Substitutions in a minibinder against a CVNH domain-containing protein

The target is a CVNH domain-containing protein from Alphaproteobacteria.

Target sequence: MALNVFEVALYAMILSGGQAPLTCERHEAATPVVKCSNGAVATEDEEGRIRYMDGTTVYKGQNGALSFSNGISSHWGSAGWVQFTNNVSVRRTGNNNFKSNGGLTCRPLSDDRATCDKAG

Starting binder sequence: HLSLGTLRIIAAILRAQRNPLKRRDGRVSKQIIAVTNSGNMDEARLARLEKRQAKLDNKINKIEFAEERTRKAIAAVLAQ

The predicted pose of the binder on its target:
Amino acid sequence: MALNVFEVALYAMILSGGQAPLTCERHEAATPVVKCSNGAVATEDEEGRIRYMDGTTVYKGQNGALSFSNGISSHWGSAGWVQFTNNVSVRRTGNNNFKSNGGLTCRPLSDDRATCDKAG
Amino acid sequence: HLSLGTLRIIAAILRAQRNPLKRRDGRVSKQIIAVTNSGNMDEARLARLEKRQAKLDNKINKIEFAEERTRKAIAAVLAQ
Repeated sequence: MALNVFEVALYAMILSGGQAPLTCERHEAATPVVKCSNGAVATEDEEGRIRYMDGTTVYKGQNGALSFSNGISSHWGSAGWVQFTNNVSVRRTGNNNFKSNGGLTCRPLSDDRATCDKAG
Repeated sequence: HLSLGTLRIIAAILRAQRNPLKRRDGRVSKQIIAVTNSGNMDEARLARLEKRQAKLDNKINKIEFAEERTRKAIAAVLAQ
């Protein structure tokens, strides 16, 4: 599985505190890279995990629980929310949309672009 | 083979269709947050709000996919 731009955008939104919009784009170079409007840059490590340029790696546990190498982790909250230890909460709606407690919605735009933005 | 001018008009129409849906989606999101944060969670109301939001998300997703295809078509014309 190649570096997924939607997952990169979602995790970048979580890592950045869940308040500011961002857009991410996948670039095809010698090694695929995803670059985001907030400055986040991600590649795939040799185990297939998303790794950001600041060294943060995303770990997926059993049942899809997320943790990050910088110490942020998650647990299931009430009403379908996933709560992160940096006070971001997200829930999945419909198909591939994720909404944050900060009013952002993350969604794919194409195979090489994804966004987390606020409703207007 | 659409012209640059036509593509830009299509993008504007799609944006005009999408913007009010995103505003409505934001209002539904605020209502869902309020319900889940109340000490007295009304599960029936939550279910109705989540169903409404799923419909809004489907409509918004379709429009934003079309906007993205239009953006790529514009970029292709400009790269010629």

All structures and changes in binding described here are computed, not measured.

Trial 1. Does changing the binder's Ser29 to Glu and Ala54 to His disrupt its association with the target?

Prediction: Yes, association is severely disrupted. Ser29, on the binder's helix 1, grazes target Arg91 and Lys99, while Ala54, on helix 2, has no lasting contact. The variant cannot be placed reliably, so the cause is unclear. The starting design remains the template, the best design so far, on which each trial builds.

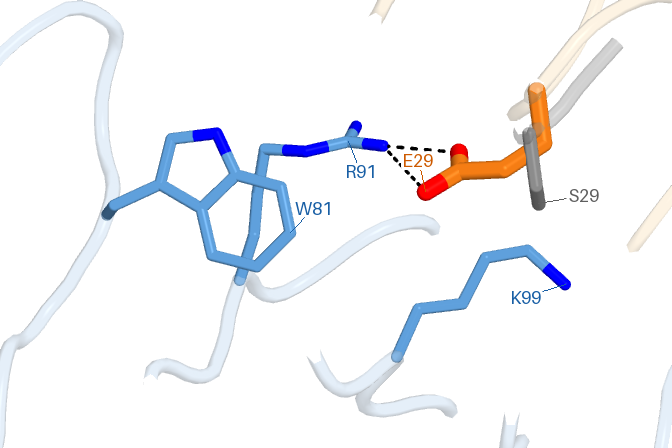
Ser29 to Glu, with the old side chain gray, the new one orange, and target Trp81, Arg91 and Lys99 blue. Here and below, any dashes link polar atoms that lie close in one sampled model; the description keeps to bonds found in a majority of the models.

Trial 2. Is binding worse or better with Ser29 to Asp and Phe65 to Arg?

Prediction: Neither; it is about unchanged. Asp29 gains a salt bridge to target Arg91, while Arg65, on helix 2, gives up most of the phenylalanine's packing against target Leu109. Gain and loss may cancel, and the template stays.

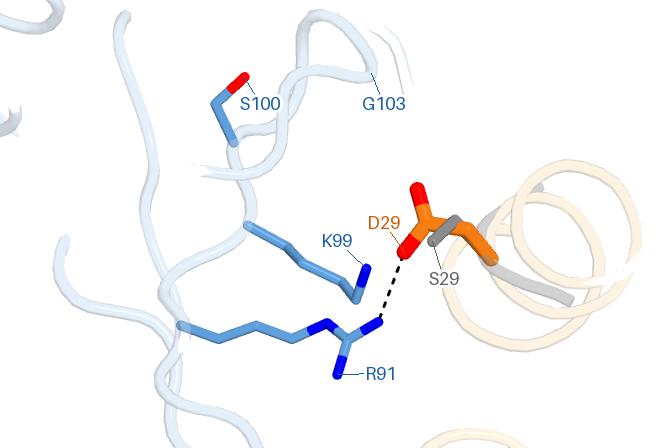
Ser29 to Asp, with target Arg91 and Lys99.

Trial 3. Rank Lys22 to Tyr plus Asn61 to Glu against the template: which binds more strongly?

Prediction: The template, by far. Its Lys22, on helix 1, pairs with target Asp117, and its Asn61, on helix 2, hydrogen-bonds to target Asn97 and Arg107. Losing these links may matter, but the variant has no dependable modelled position.

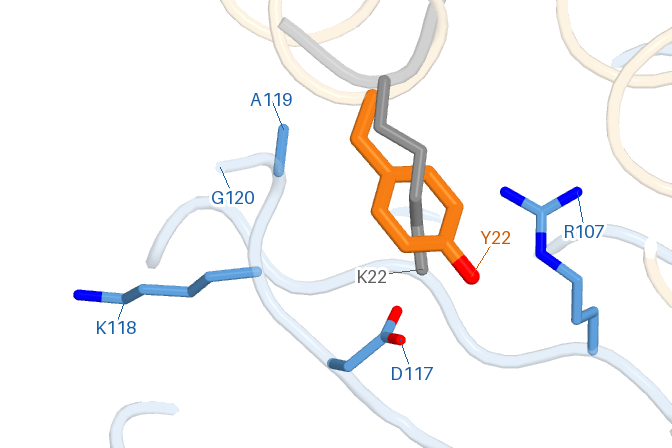
Lys22 to Tyr, overlaid on the template's pose, with target Asp117 and Ala119.

Trial 4. After Gln53 to Glu, does the binder bind more or less avidly?

Prediction: More avidly, it seems. Gln53, on helix 2, hydrogen-bonds to target Arg91. Glu53 forms salt bridges with both target Arg91 and Lys99, and binder Ser29 gains a hydrogen bond to that lysine. Adding negative charge without changing shape probably suits this basic patch. Glu53 enters the template.

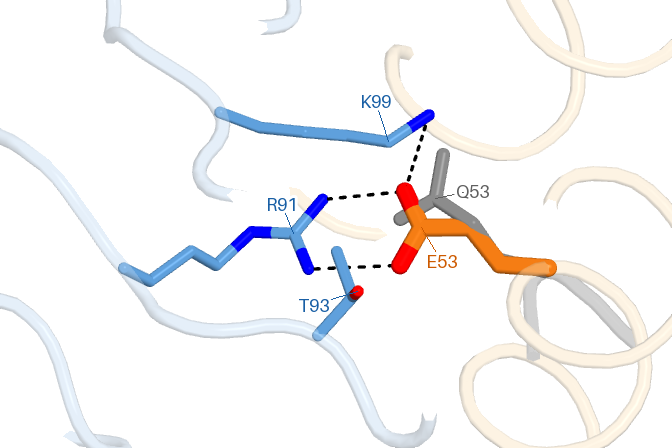
Gln53 to Glu, with target Arg91, Thr93 and Lys99.

Trial 5. How would Glu68 to Lys change the interaction with the target?

Prediction: It would weaken it greatly. Glu68, on helix 2, rests against target Leu109 and Ser110 and pairs with target Arg113, although target Asp112 is also close. The variant yields no trustworthy pose; reversing the charge plausibly turns attraction to the arginine into repulsion.

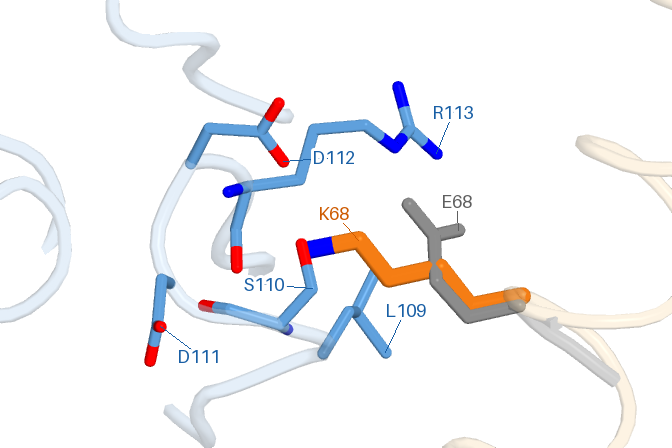
Glu68 to Lys, overlaid on the template's pose, with target Asp112 and Arg113.

Trial 6. Do Gly26 to Ser and Phe65 to Arg disrupt association?

Prediction: Yes, association is disrupted. Position 26, on helix 1, only brushes target Ala119 either way. Arg65 largely loses the ring's contact with target Pro108 and Leu109, but it is tolerated alongside Asp29 in trial 2, so neither substitution can be singled out.

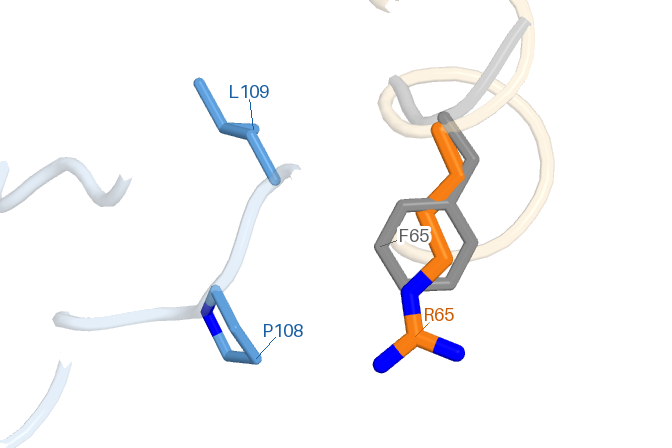
Phe65 to Arg, with target Pro108 and Leu109.

Trial 7. Is binding worse or better with Asn61 to Tyr?

Prediction: Much worse. Tyrosine trades the hydrogen bonds to target Asn97 and Arg107 for packing against target Pro108. Binder Thr36 and Phe65 also lose contacts while hydrogen bonds appear elsewhere, suggesting that the bulky ring shifts the binder.

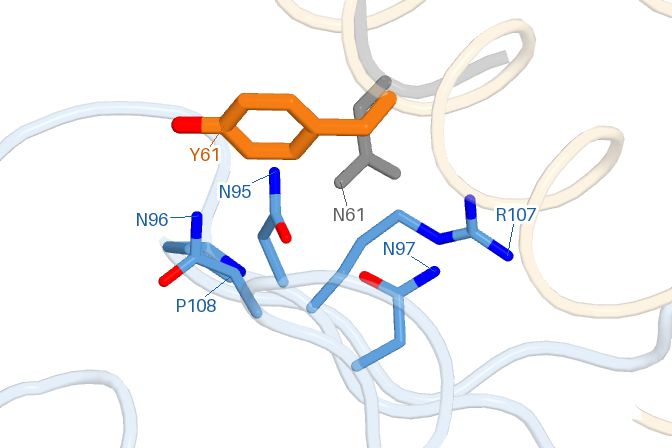
Asn61 to Tyr, with target Asn97, Arg107 and Pro108.

Trial 8. Rank Asn61 to Val against the template: which binds more strongly?

Prediction: The template binds far more strongly. Valine's side chain cannot hydrogen-bond and scarcely reaches target Asn97. Since a small replacement fares badly too, the loss of the amide's bonds seems a better explanation than bulk alone.

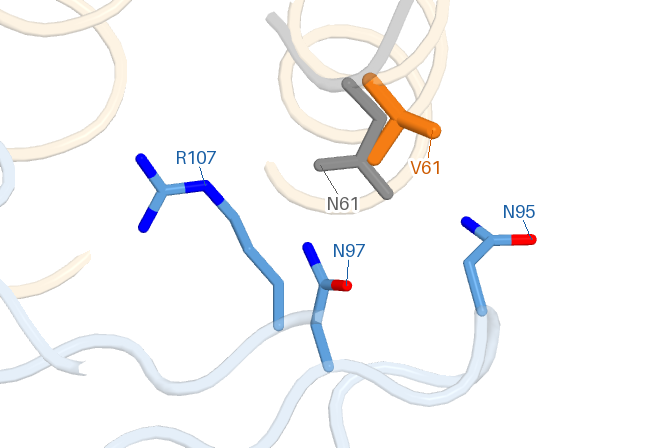
Asn61 to Val, with target Asn97 and Arg107.

Trial 9. After Ile60 to Gln and Arg71 to Leu, is binding more or less avid?

Prediction: Less avid, it seems. Both helix 2 positions lose packing, 60 against target Arg107 and 71 against target Arg113. These losses may outweigh any relief from removing a positive charge beside the latter arginine.

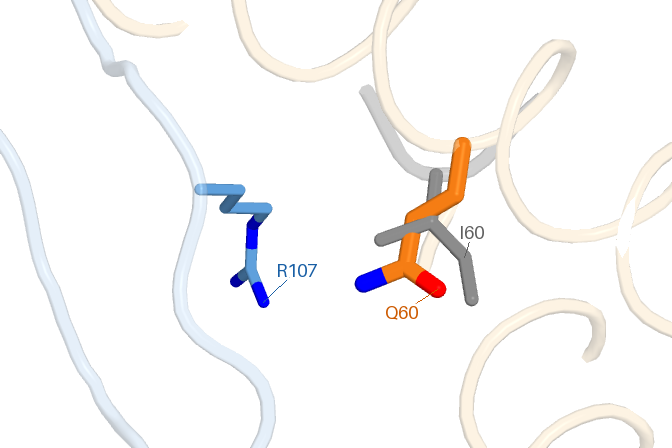
Ile60 to Gln, with target Arg107.

Trial 10. How would Arg23 to Val and Glu64 to Met change the interaction?

Prediction: They would strengthen it. On helix 1, Val23 settles against target Gly120, which Arg23 only skims. On helix 2, Glu64 pairs with target Arg107 but lies near the negative target Asp117; Met64 instead packs against target Arg107 and Leu109. Binder Lys22 also gains a hydrogen bond to the backbone of target Lys118. Better packing and less repulsion may both contribute, and both substitutions join the template.

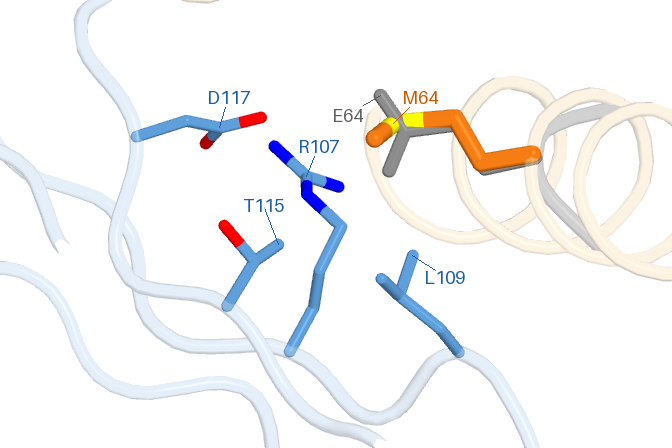
Glu64 to Met, with target Arg107, Leu109 and Asp117.

Trial 11. Do Ile32 to Phe and Asn61 to Tyr disrupt association?

Prediction: Yes, severely. On helix 1, Phe32 keeps the isoleucine's contact with target Arg91 and adds target Ala79 and Trp81. Tyr61 again forfeits the asparagine's hydrogen bonds. Given trial 7, that could suffice, leaving the effect of Phe32 unknown.

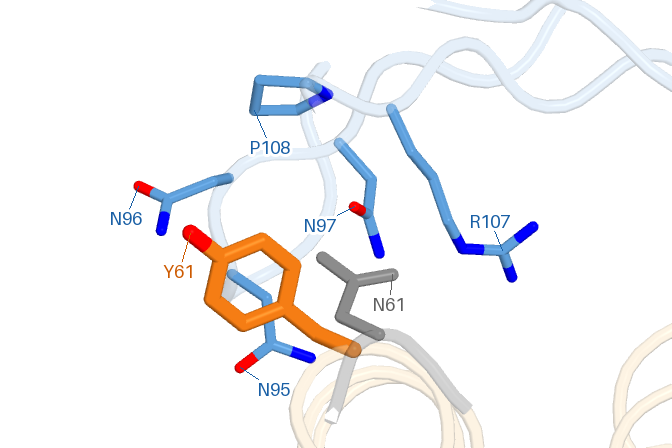
Asn61 to Tyr, with target Asn97, Arg107 and Pro108.

Trial 12. Is binding worse or better with Ile60 to Trp?

Prediction: Far worse. In this template Ile60 just brushes target Arg107, whereas tryptophan lies against target Thr105, Arg107 and Asp117. Binder Lys22, however, loses its bonds to target Asp117 and Lys118, so the large ring may displace more valuable interactions.

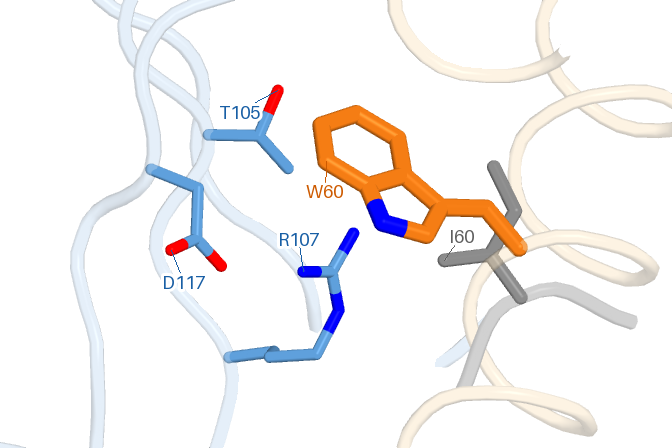
Ile60 to Trp, with target Thr105, Arg107 and Asp117.

Trial 13. Rank Asp57 to Leu against the template: which binds more strongly?

Prediction: Neither; they look about equivalent. Asp57, on helix 2, forms salt bridges with target Lys99 and Arg107. Leucine instead packs against target Thr93, Asn95 and Lys99, which apparently compensates. The template keeps Asp57.

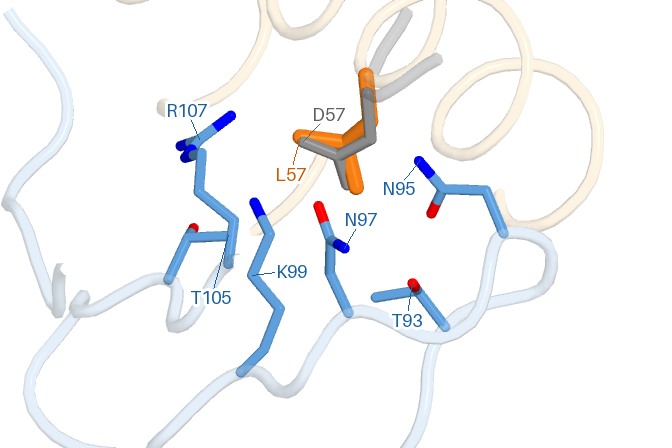
Asp57 to Leu, with target Thr93, Asn95, Lys99 and Arg107.

Trial 14. After Lys22 to Gln and Glu68 to Trp, is binding more or less avid?

Prediction: Much less avid, it seems. Gln22 touches target Ala119 but loses the bonds to target Asp117, Lys118 and Gly120. Trp68 retains target Ser110 but loses target Leu109 and Arg113. Each substitution removes a salt bridge, so either or both could be responsible.

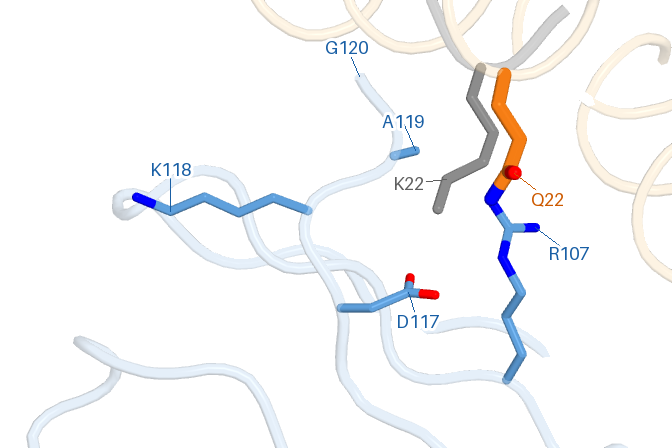
Lys22 to Gln, with target Asp117, Lys118, Ala119 and Gly120.

Trial 15. How would Ala44 to Lys and Phe65 to Ala change the interaction?

Prediction: They likely wouldn't change it. Position 44, on helix 2, makes no consistent contact either way. Ala65 gives up most of the packing against target Pro108 and Leu109, which suggests the ring is dispensable. Neither substitution is kept.

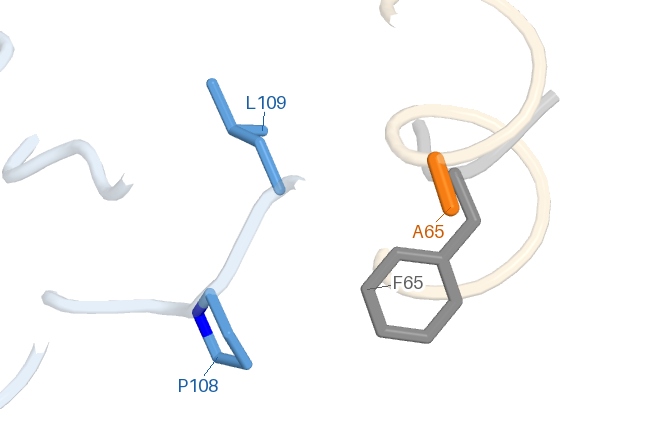
Phe65 to Ala, with target Pro108 and Leu109.

Trial 16. Do Asp57 to Glu and Met64 to Glu disrupt association?

Prediction: Yes, association is disrupted. Glu57 still pairs with target Lys99 but no longer with target Arg107. Glu64 takes up that arginine, at the cost of methionine's packing and renewed like charge near target Asp117. This fits trial 10, though neither trial isolates position 64.

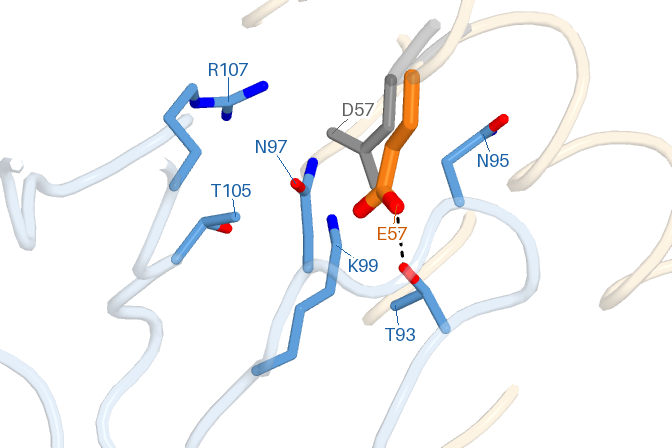
Asp57 to Glu, with target Asn97, Lys99 and Arg107.

Trial 17. Is binding worse or better with Asp25 to Tyr and Ser29 to Asp?

Prediction: Much worse. On helix 1, the salt bridge to target Lys99 passes from Asp25 to Asp29, replacing the serine's hydrogen bond. Tyr25 meets target Lys99, Thr105 and Ala119. Binder Val23, Ile33 and Ala54 lose packing, perhaps because the added bulk changes the fit.

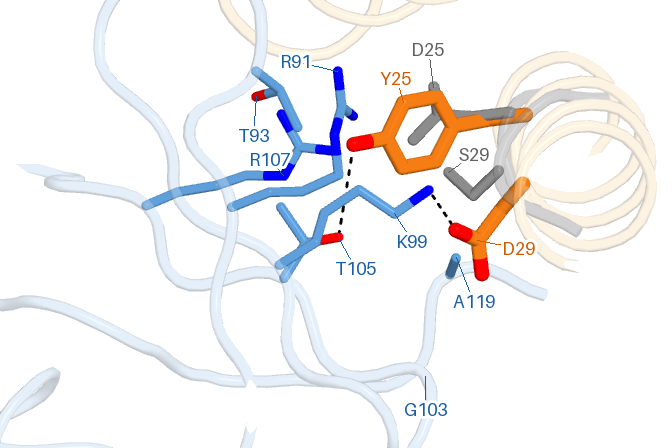
Asp25 to Tyr and Ser29 to Asp, with target Lys99, Thr105 and Ala119.

Trial 18. Rank Asp25 to Tyr plus Glu53 to Phe against the template: which binds more strongly?

Prediction: The template, by a wide margin. Tyr25 hydrogen-bonds to target Thr105 and Arg107, and Phe53 rests on target Thr93 and Lys99, but both positions lose their salt bridges. Binder Glu50 now pairs with target Arg91 and Lys99, apparently without making up the loss.

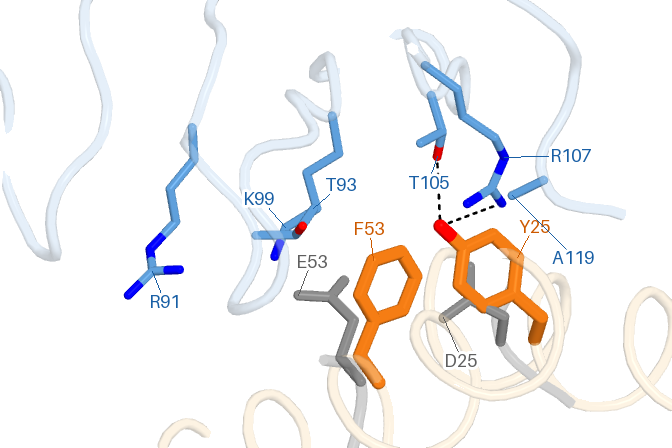
Glu53 to Phe and Asp25 to Tyr, with target Arg91, Lys99 and Thr105.

Trial 19. After Ser29 to Tyr, does the binder bind more or less avidly?

Prediction: Far less avidly, it seems. Serine hydrogen-bonds to target Lys99. Tyrosine packs against target Trp81, Arg91 and Lys99 and bonds to the target backbone, yet binder Ile32, Ala54 and Asn61 lose packing. The ring may gain its contacts by unseating both helices.

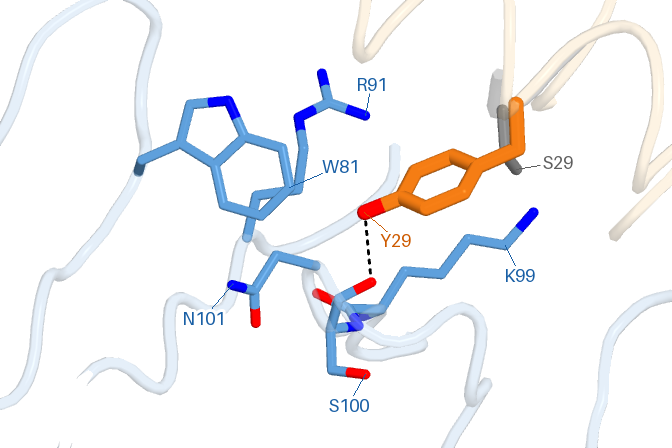
Ser29 to Tyr, with target Trp81, Arg91 and Lys99.

The best design is the template from trial 10, carrying Arg23 to Val, Gln53 to Glu and Glu64 to Met. It is predicted to bind far better than the starting design, with a confidently modelled interface.

Final binder sequence: HLSLGTLRIIAAILRAQRNPLKVRDGRVSKQIIAVTNSGNMDEARLARLEKREAKLDNKINKIMFAEERTRKAIAAVLAQ

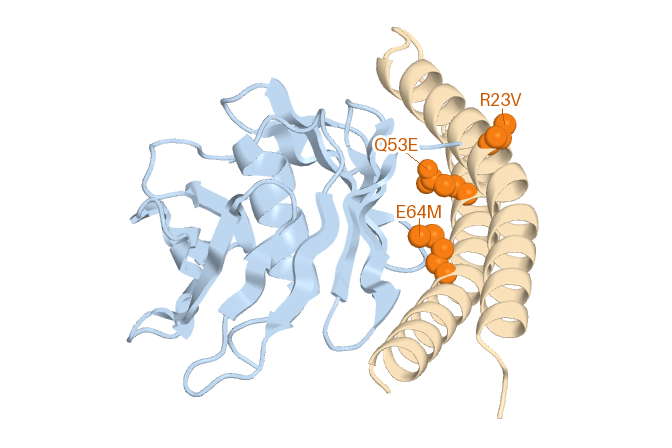
The final complex, with the target pale blue, the binder pale orange and the substituted side chains as orange spheres.

The predictions favor acidic binder side chains facing target Arg91 and Lys99. Glu53 has the clearest support, with Asp25 and Asp57 also pairing with the lysine, although leucine serves about as well at 57. They favor asparagine at 61, bonding to target Asn97 and Arg107, and complementary charges at Glu68, facing target Arg113, and probably Lys22, facing target Asp117. Nonpolar Val23 and Met64 are favored as a pair, the first against target Gly120 and the second against target Arg107 and Leu109. The ring at binder position 65 appears optional.

The predictions argue against large aromatics at binder positions 29, 60, 61 and possibly 25, against valine at 61, and against reversing the charge at 68. On this surface, a big side chain's new contacts repeatedly come with losses elsewhere and weaker predicted binding.